Substitutions in a minibinder directed at an HPt domain-containing protein

The target was an HPt domain-containing protein from Oceanococcus atlanticus, possibly a single domain of it, with the sequence: MAQFGEALPNKLAEIRKLHCAQANPADEALQAYYTAVHRLAGSAGSYGFRPVSEAARVLDRYLSDVIAGEKTYTPAQAEALLQDLAQSIDTRNTSPEG

The starting design was a 91-residue minibinder with the sequence: MTKEEALEKYIELINDRFFELETKFKGDELFDLLEDVYLEALEDFLKLSEKHNLFTEEEAEKIILYITENDMDMIDEKHGTNFLEEFRRRR

The site was a largely helical face of the target, where a patch of small residues (A41, G42, S43, G45, S46) was bordered by aromatic side chains (Y34, H38, Y47) and arginines (R39, R50, R57, R61). From binder helix 1, I11 packed against target S43, S46 and Y47, N15 against target G42, and F19 against target Y34 and H38, while D16 formed a salt bridge with target R39. Binder helix 3 contributed Y66, N70, D73, M74, E77 and K78.

All structures and binding effects described here were computed, and none was measured experimentally. Substitutions always refer to the binder, and each variant was compared with the parent sequence, meaning the best design up to that step.

Step 1. E4K was evaluated, and the resulting binder was predicted to hold the target more loosely than the parent sequence. In helix 1, E4 had only grazed target Q3 and Y47, whereas the lysine packed against Q3 and hydrogen-bonded to it. These added contacts did not account for the decline, and E4 was retained.

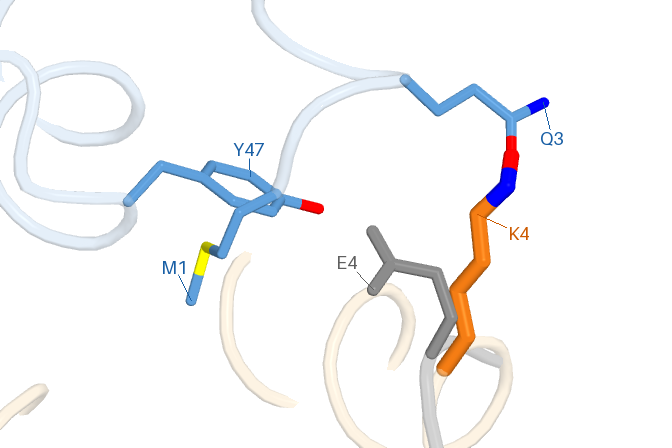
E4K beside target M1, Q3 and Y47, with the old side chain in gray, the new one in orange and target residues in blue. Only one of the repeated predictions is pictured each time, with dashes for its possible hydrogen bonds; only those that persist from model to model count as bonds in the text.

Step 2. The binder carrying E8V+E22N underperformed the parent sequence in modelled binding. Valine, like E8, only brushed target Y47, and N22 lost the faint contact of E22 with target H38; binder E4 meanwhile settled against target Q3. Each substitution removed a negative charge from helix 1, which may have mattered opposite an arginine-rich site, but their effects could not be separated. Neither was kept.

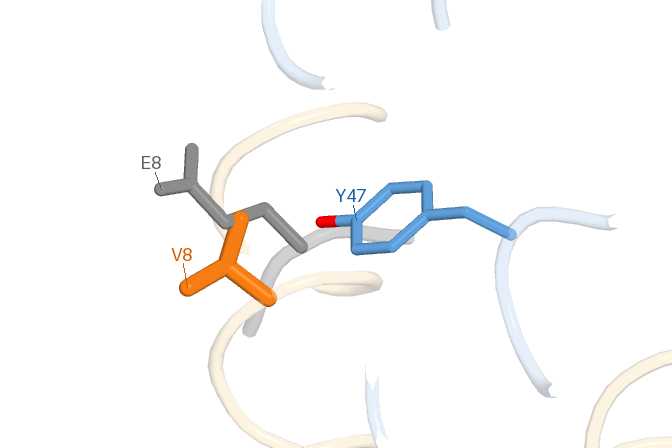
E8V beside target Y47.

Step 3. The predicted effect of N15M+F19P on binding was a large reduction, and the variant could not be placed reliably on the target. Proline removed the ring that had rested on target Y34 and H38 and, lacking a backbone NH, may also have distorted helix 1. Methionine put a longer side chain opposite target G42. Either could have been responsible, and both were discarded.

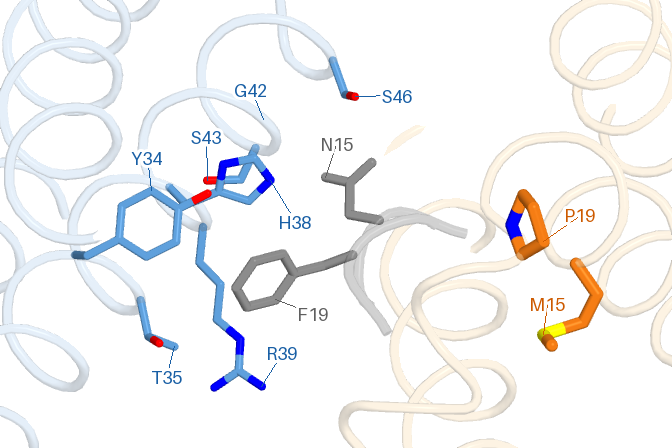
N15M+F19P superposed on the parent pose, with target Y34, H38, R39 and G42.

Step 4. Under I11F+I75L, computed binding was far worse, with no dependable model of the complex. I11 had fitted against target S43, S46 and Y47, where a phenyl ring may have been too bulky. Binder I75, in helix 3, had no persistent target contact, although an indirect effect of replacing it could not be excluded. The parent sequence was unchanged.

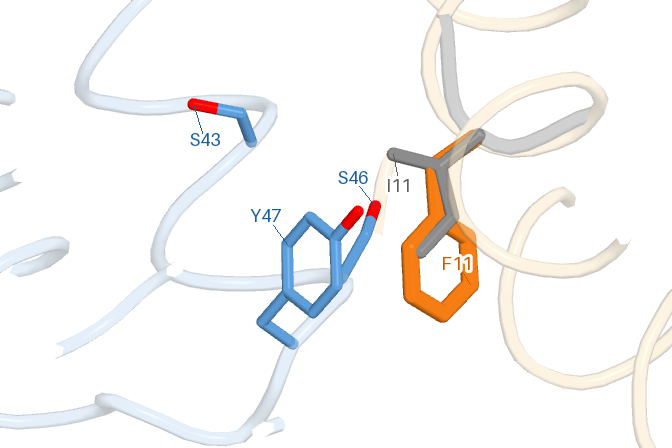
I11F superposed on the parent pose, with target S43, S46 and Y47.

Step 5. I11L+E22D was evaluated next and gave a much looser predicted binder, again without a well-defined binding mode. Leucine has the size of isoleucine but branches farther from the backbone, and E22D merely shortened an acid that had skimmed target H38. Together with step 4, this suggested that the target surface around S43, S46 and Y47 was selective for shape, although binder position 11 was not changed alone. The pair was rejected.

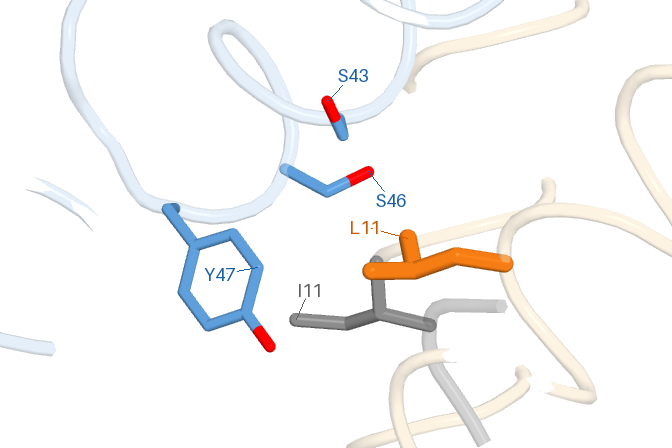
I11L beside target S43, S46 and Y47.

Step 6. With E4L, the binder fell short of the parent sequence in predicted binding. Leucine packed against target Q3, which the glutamate had hardly reached. As with lysine in step 1, closer contact at this edge of the site brought no benefit, and the contacts left the loss unexplained. E4 remained.

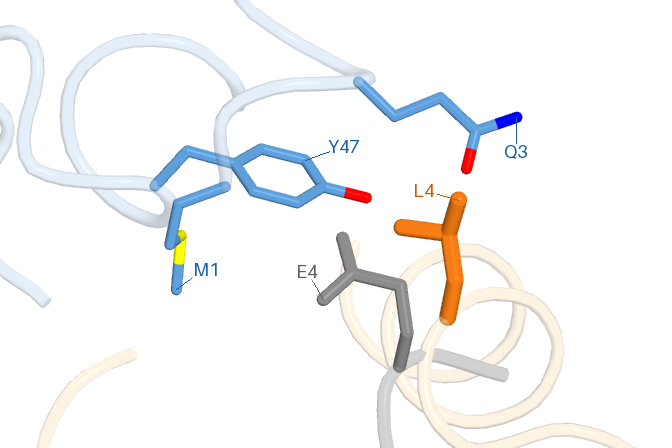
E4L beside target M1, Q3 and Y47.

Step 7. The effect of E8F on modelled binding was a reduction. Despite its aromatic ring, phenylalanine engaged target Y47 no more closely than glutamate had. As with valine in step 2, a soluble, helix-favoring residue had been exchanged for a hydrophobic one without new packing, which may explain the cost. The substitution was dropped.

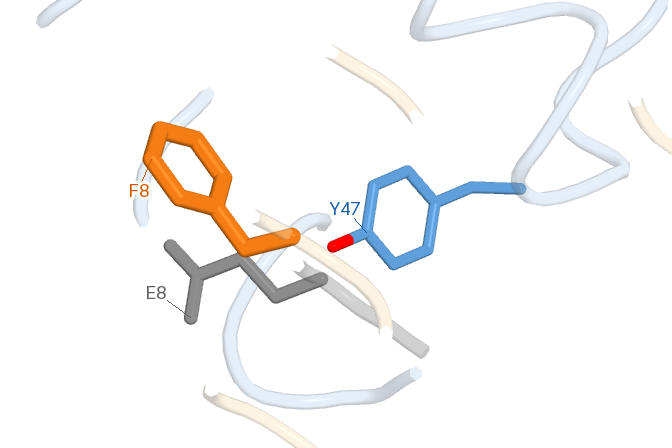
E8F beside target Y47.

Step 8. Under E22L+D71W, predicted binding was much weaker, and no reliable pose was obtained. E22 had lain at the margin of target H38, and D71, in helix 3, had lightly contacted target G42 and S46. An indole may not have fitted where the helices approached so closely, but the loss of both acidic groups was also a possible cause. Neither change was adopted.

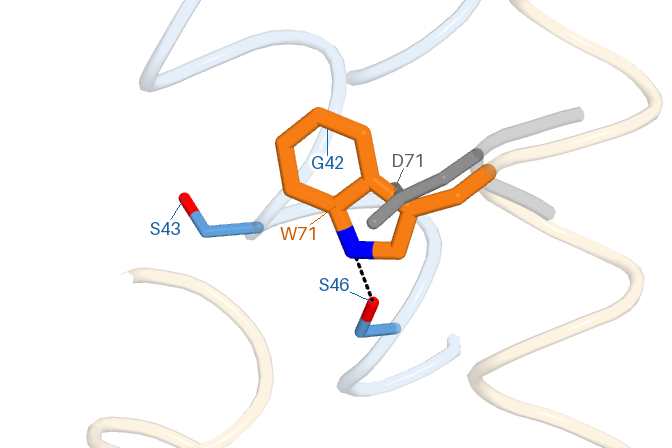
D71W beside target G42, S43 and S46.

Step 9. D16Q+I67K was tested, and the resulting binder was expected to bind far more loosely than the parent sequence. Its position on the target was uncertain. Glutamine could not reproduce the salt bridge from D16 to target R39, and lysine introduced a positive charge where I67 had grazed target S46. Both plausibly suited this basic site poorly, though neither was isolated, and both were discarded.

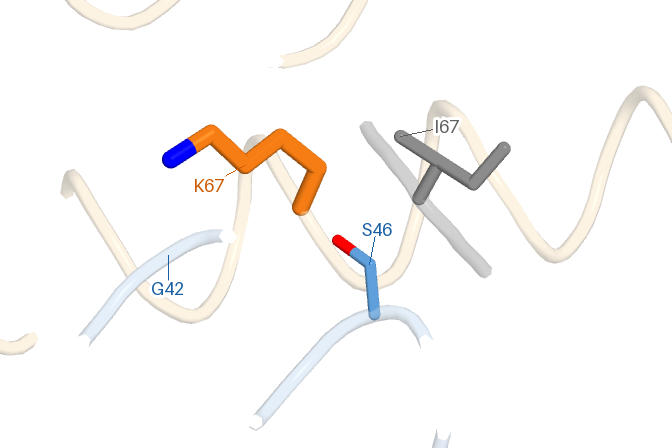
I67K beside target G42 and S46.

Step 10. The binder carrying N15D underperformed the parent sequence in computed binding. Asparagine had packed against target G42, while the similarly sized aspartate made only glancing contact with target R39, G42, S43 and S46. Elsewhere, binder E77 gained a salt bridge to target R61, and binder D73 lost its bridge to target R50. The weakened packing on the glycine was a plausible cause, and N15 was kept.

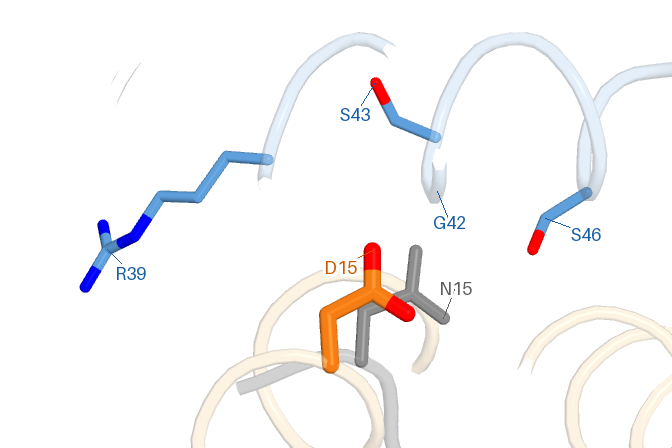
N15D beside target R39, G42, S43 and S46.

Step 11. The predicted effect of Y66F+I67L, judged against the parent sequence, was about neutral. Phenylalanine preserved the packing of Y66 on target S46 but lacked the hydroxyl that had hydrogen-bonded to the backbone of target G45. Leucine packed more closely on S46 than I67 had, and binder N15 gained a hydrogen bond to that serine. The tyrosine hydroxyl thus appeared dispensable or replaceable. The pair was not carried forward.

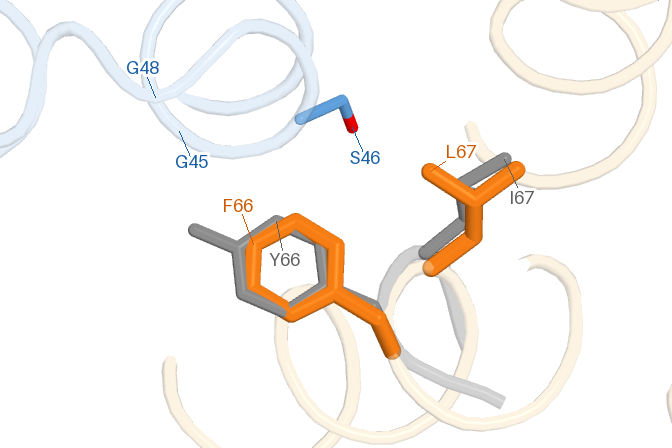
Y66F+I67L beside target G45, S46 and G48.

Step 12. Under I11F+N15E, modelled binding was far worse, and the complex had no trustworthy pose. Both substitutions enlarged side chains on the turns of helix 1 that lay against target G42, S43, S46 and Y47, and glutamate also added a charge. Crowding was a reasonable inference, consistent with step 4, but could not be assigned to either residue. The parent sequence stood.

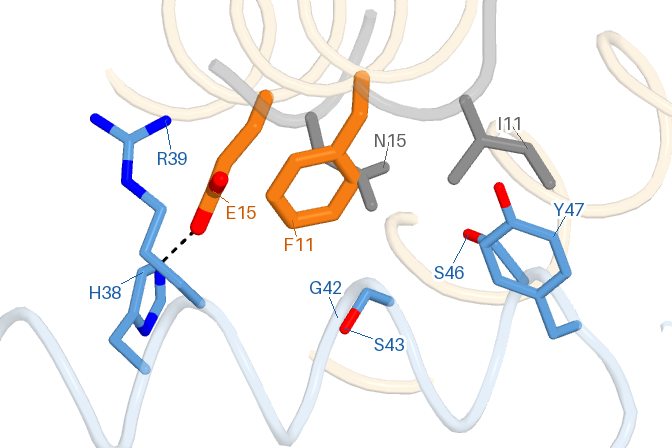
I11F+N15E beside target R39, G42, S43, S46 and Y47.

Step 13. E4K+N70D was evaluated, and the product was a far looser predicted binder that could not be positioned with confidence. N70 had packed on target G45 and hydrogen-bonded to the backbone of target G42 and to target S46 and R57. Aspartate lacks the amide NH2 needed to donate to a backbone carbonyl. Because E4K alone had been less damaging, N70D probably caused the additional loss. Both were rejected.

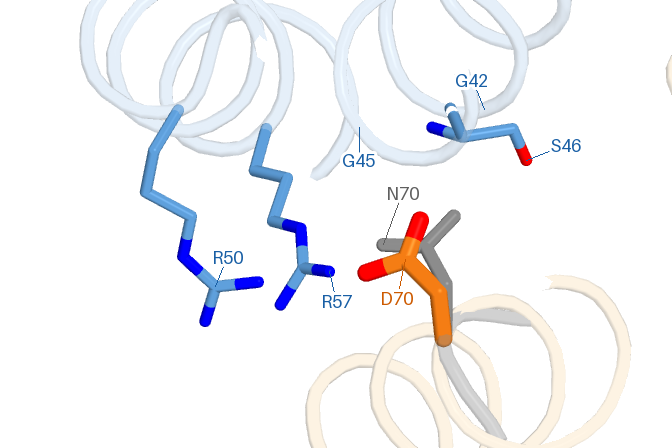
N70D superposed on the parent pose, with target G42, G45, S46, R50 and R57.

Step 14. With N15S, the binder trailed the parent sequence in predicted binding. The shorter serine made no lasting target contact, giving up the packing on target G42. Binder K78 also lost its salt bridge to target D60, while binder E4 packed on target Q3. With step 10, this suggested that both the reach and the neutral amide of asparagine suited the position, and it was retained.

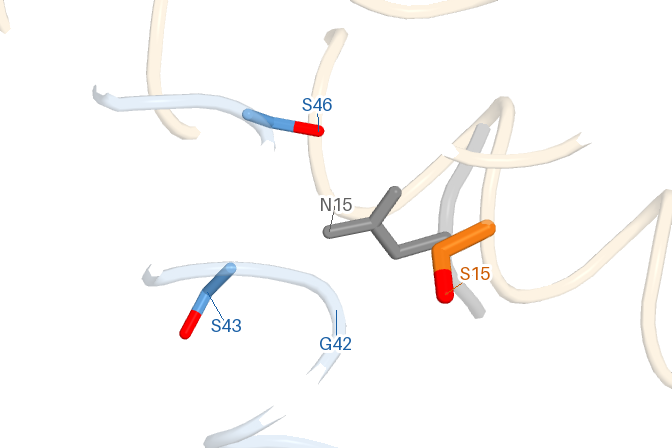
N15S beside target G42, S43 and S46.

Step 15. The effect of E4S+Y66W on computed binding was roughly neutral. Serine hydrogen-bonded to target Q3, whereas tryptophan kept none of the contacts of Y66 with target G45 and S46. Either both changes mattered little or they offset each other. As in step 11, tyrosine did not seem essential at binder position 66, but the variant was not adopted.

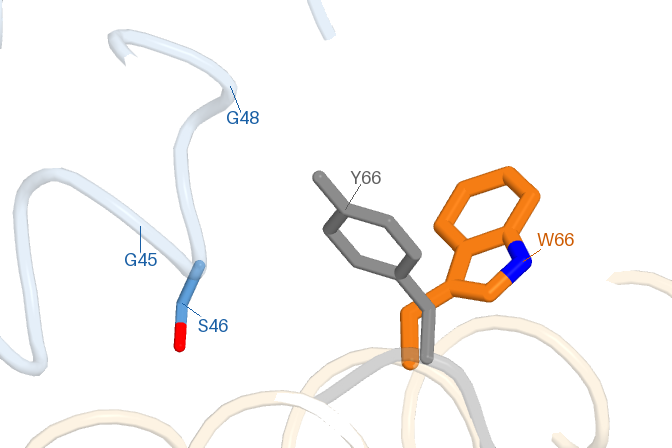
Y66W beside target G45, S46 and G48.

Step 16. Under E77Q, predicted binding was better. In helix 3, the salt bridge from E77 to target R57 gave way to hydrogen bonds from glutamine to target E54 and R57. An amide can both donate and accept, so it may have suited these oppositely charged neighbors better than a long acidic side chain. The gain came even though binder D73 now lay near the like charge of target E54. This variant became the parent sequence.

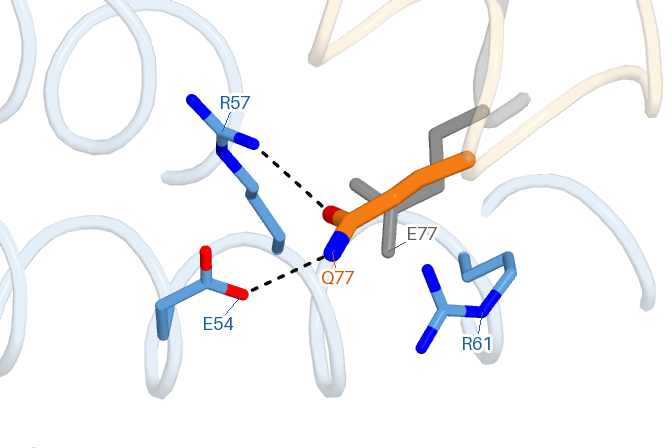
E77Q beside target E54, R57 and R61.

Step 17. Y66K+Q77D was evaluated, and the resulting binder was predicted to be tighter than the new parent sequence. Lysine gave up the contacts of Y66 with target G45 and S46, while aspartate traded the glutamine's hydrogen bonds for salt bridges to target R57 and R61. Binder F19 extended its packing to target T35, and binder D73 was no longer close to target E54. The shorter acid may have been better placed between the arginines than the original glutamate, although its contribution was not isolated. Both substitutions were carried forward.

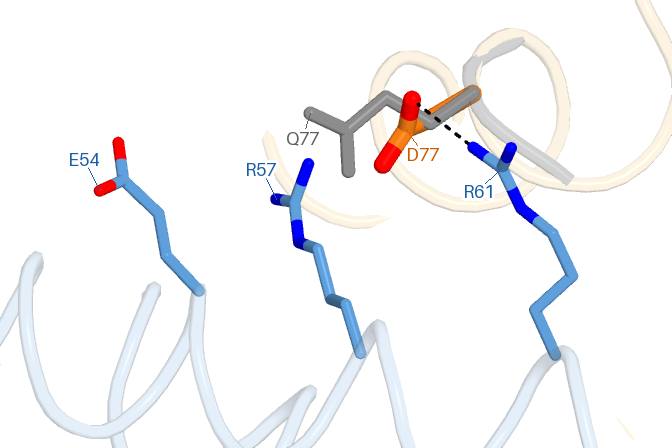
Q77D beside target E54, R57 and R61.

Step 18. The binder carrying M74H approximately matched the parent sequence in modelled binding. Methionine, in helix 3, had lain across target H38, A41, G42 and R57; histidine packed on target R57 and D60 instead, and binder D77 lost its salt bridge to target R61. The contacts did not make clear why these losses were tolerated. M74 was retained.

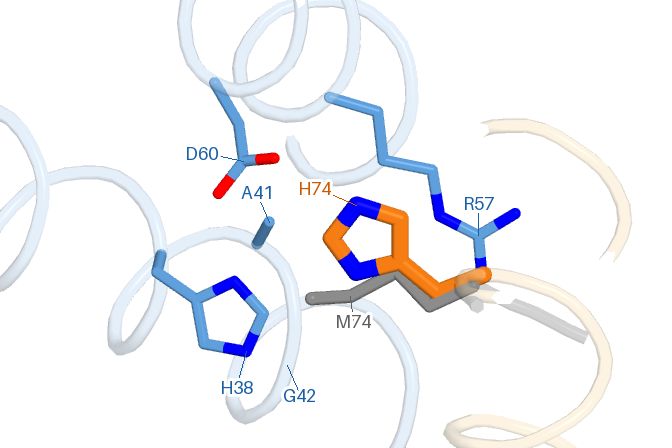
M74H beside target H38, A41, G42, R57 and D60.

Step 19. The predicted effect of T23Q+A41S was an improvement. In helix 1, T23 had made no sustained target contact, and glutamine only just reached target Y34. Binder position 41, in helix 2, had no steady contact as either alanine or serine. The interface offered little explanation, although glutamine favors helices more than threonine and might have steadied the segment bearing F19. Both substitutions were kept.

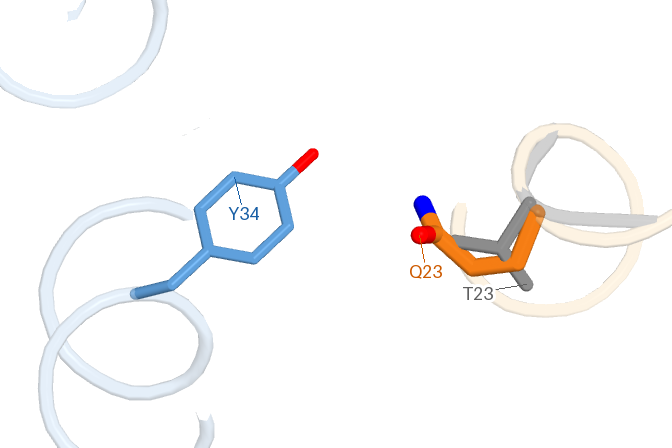
T23Q beside target Y34.

The best design overall was that of step 19, which differed from the start by T23Q+A41S+Y66K+E77D. Its predicted binding was far better than that of the starting design, and its interface was modelled with confidence. Its sequence was: MTKEEALEKYIELINDRFFELEQKFKGDELFDLLEDVYLESLEDFLKLSEKHNLFTEEEAEKIILKITENDMDMIDDKHGTNFLEEFRRRR

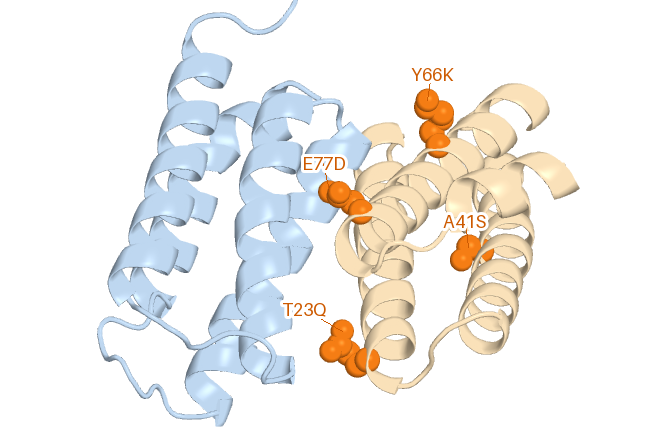
The final complex, with the target in pale blue, the binder in pale orange and side chains that differ from the start as orange spheres.

The predictions favored a close fit over the target's glycine- and serine-rich patch. This came from isoleucine at binder position 11, against target S43, S46 and Y47, and asparagine at position 70, hydrogen-bonded to target G42, S46 and R57. Asparagine was also preferred at binder position 15, although it was not among the main final contacts. Hydrophobic side chains completed the packing: binder L7 on target M1 and Y47, F19 on target Y34, T35 and H38, and M74 on target H38, A41, G42 and R57, with histidine tolerated at 74.

Around this patch, the favored design paired aspartates with arginines: binder D16 with target R39, D73 with target R50 and R57, and D77 with target R57 and R61. Glutamine also surpassed glutamate at binder position 77, so charge alone did not decide the outcome there. Binder K78 paired with target D60 and hydrogen-bonded to target Y34 and H38, whereas position 66 needed no target contact.

The predictions disfavored lysine or leucine at binder position 4, phenylalanine at 8, and aspartate or serine at 15. On the less direct evidence of paired substitutions, they also argued against reshaping I11, adding bulk at 15 or 71, placing proline at 19 or lysine at 67, neutralizing D16, and replacing the amide of N70 with an acid.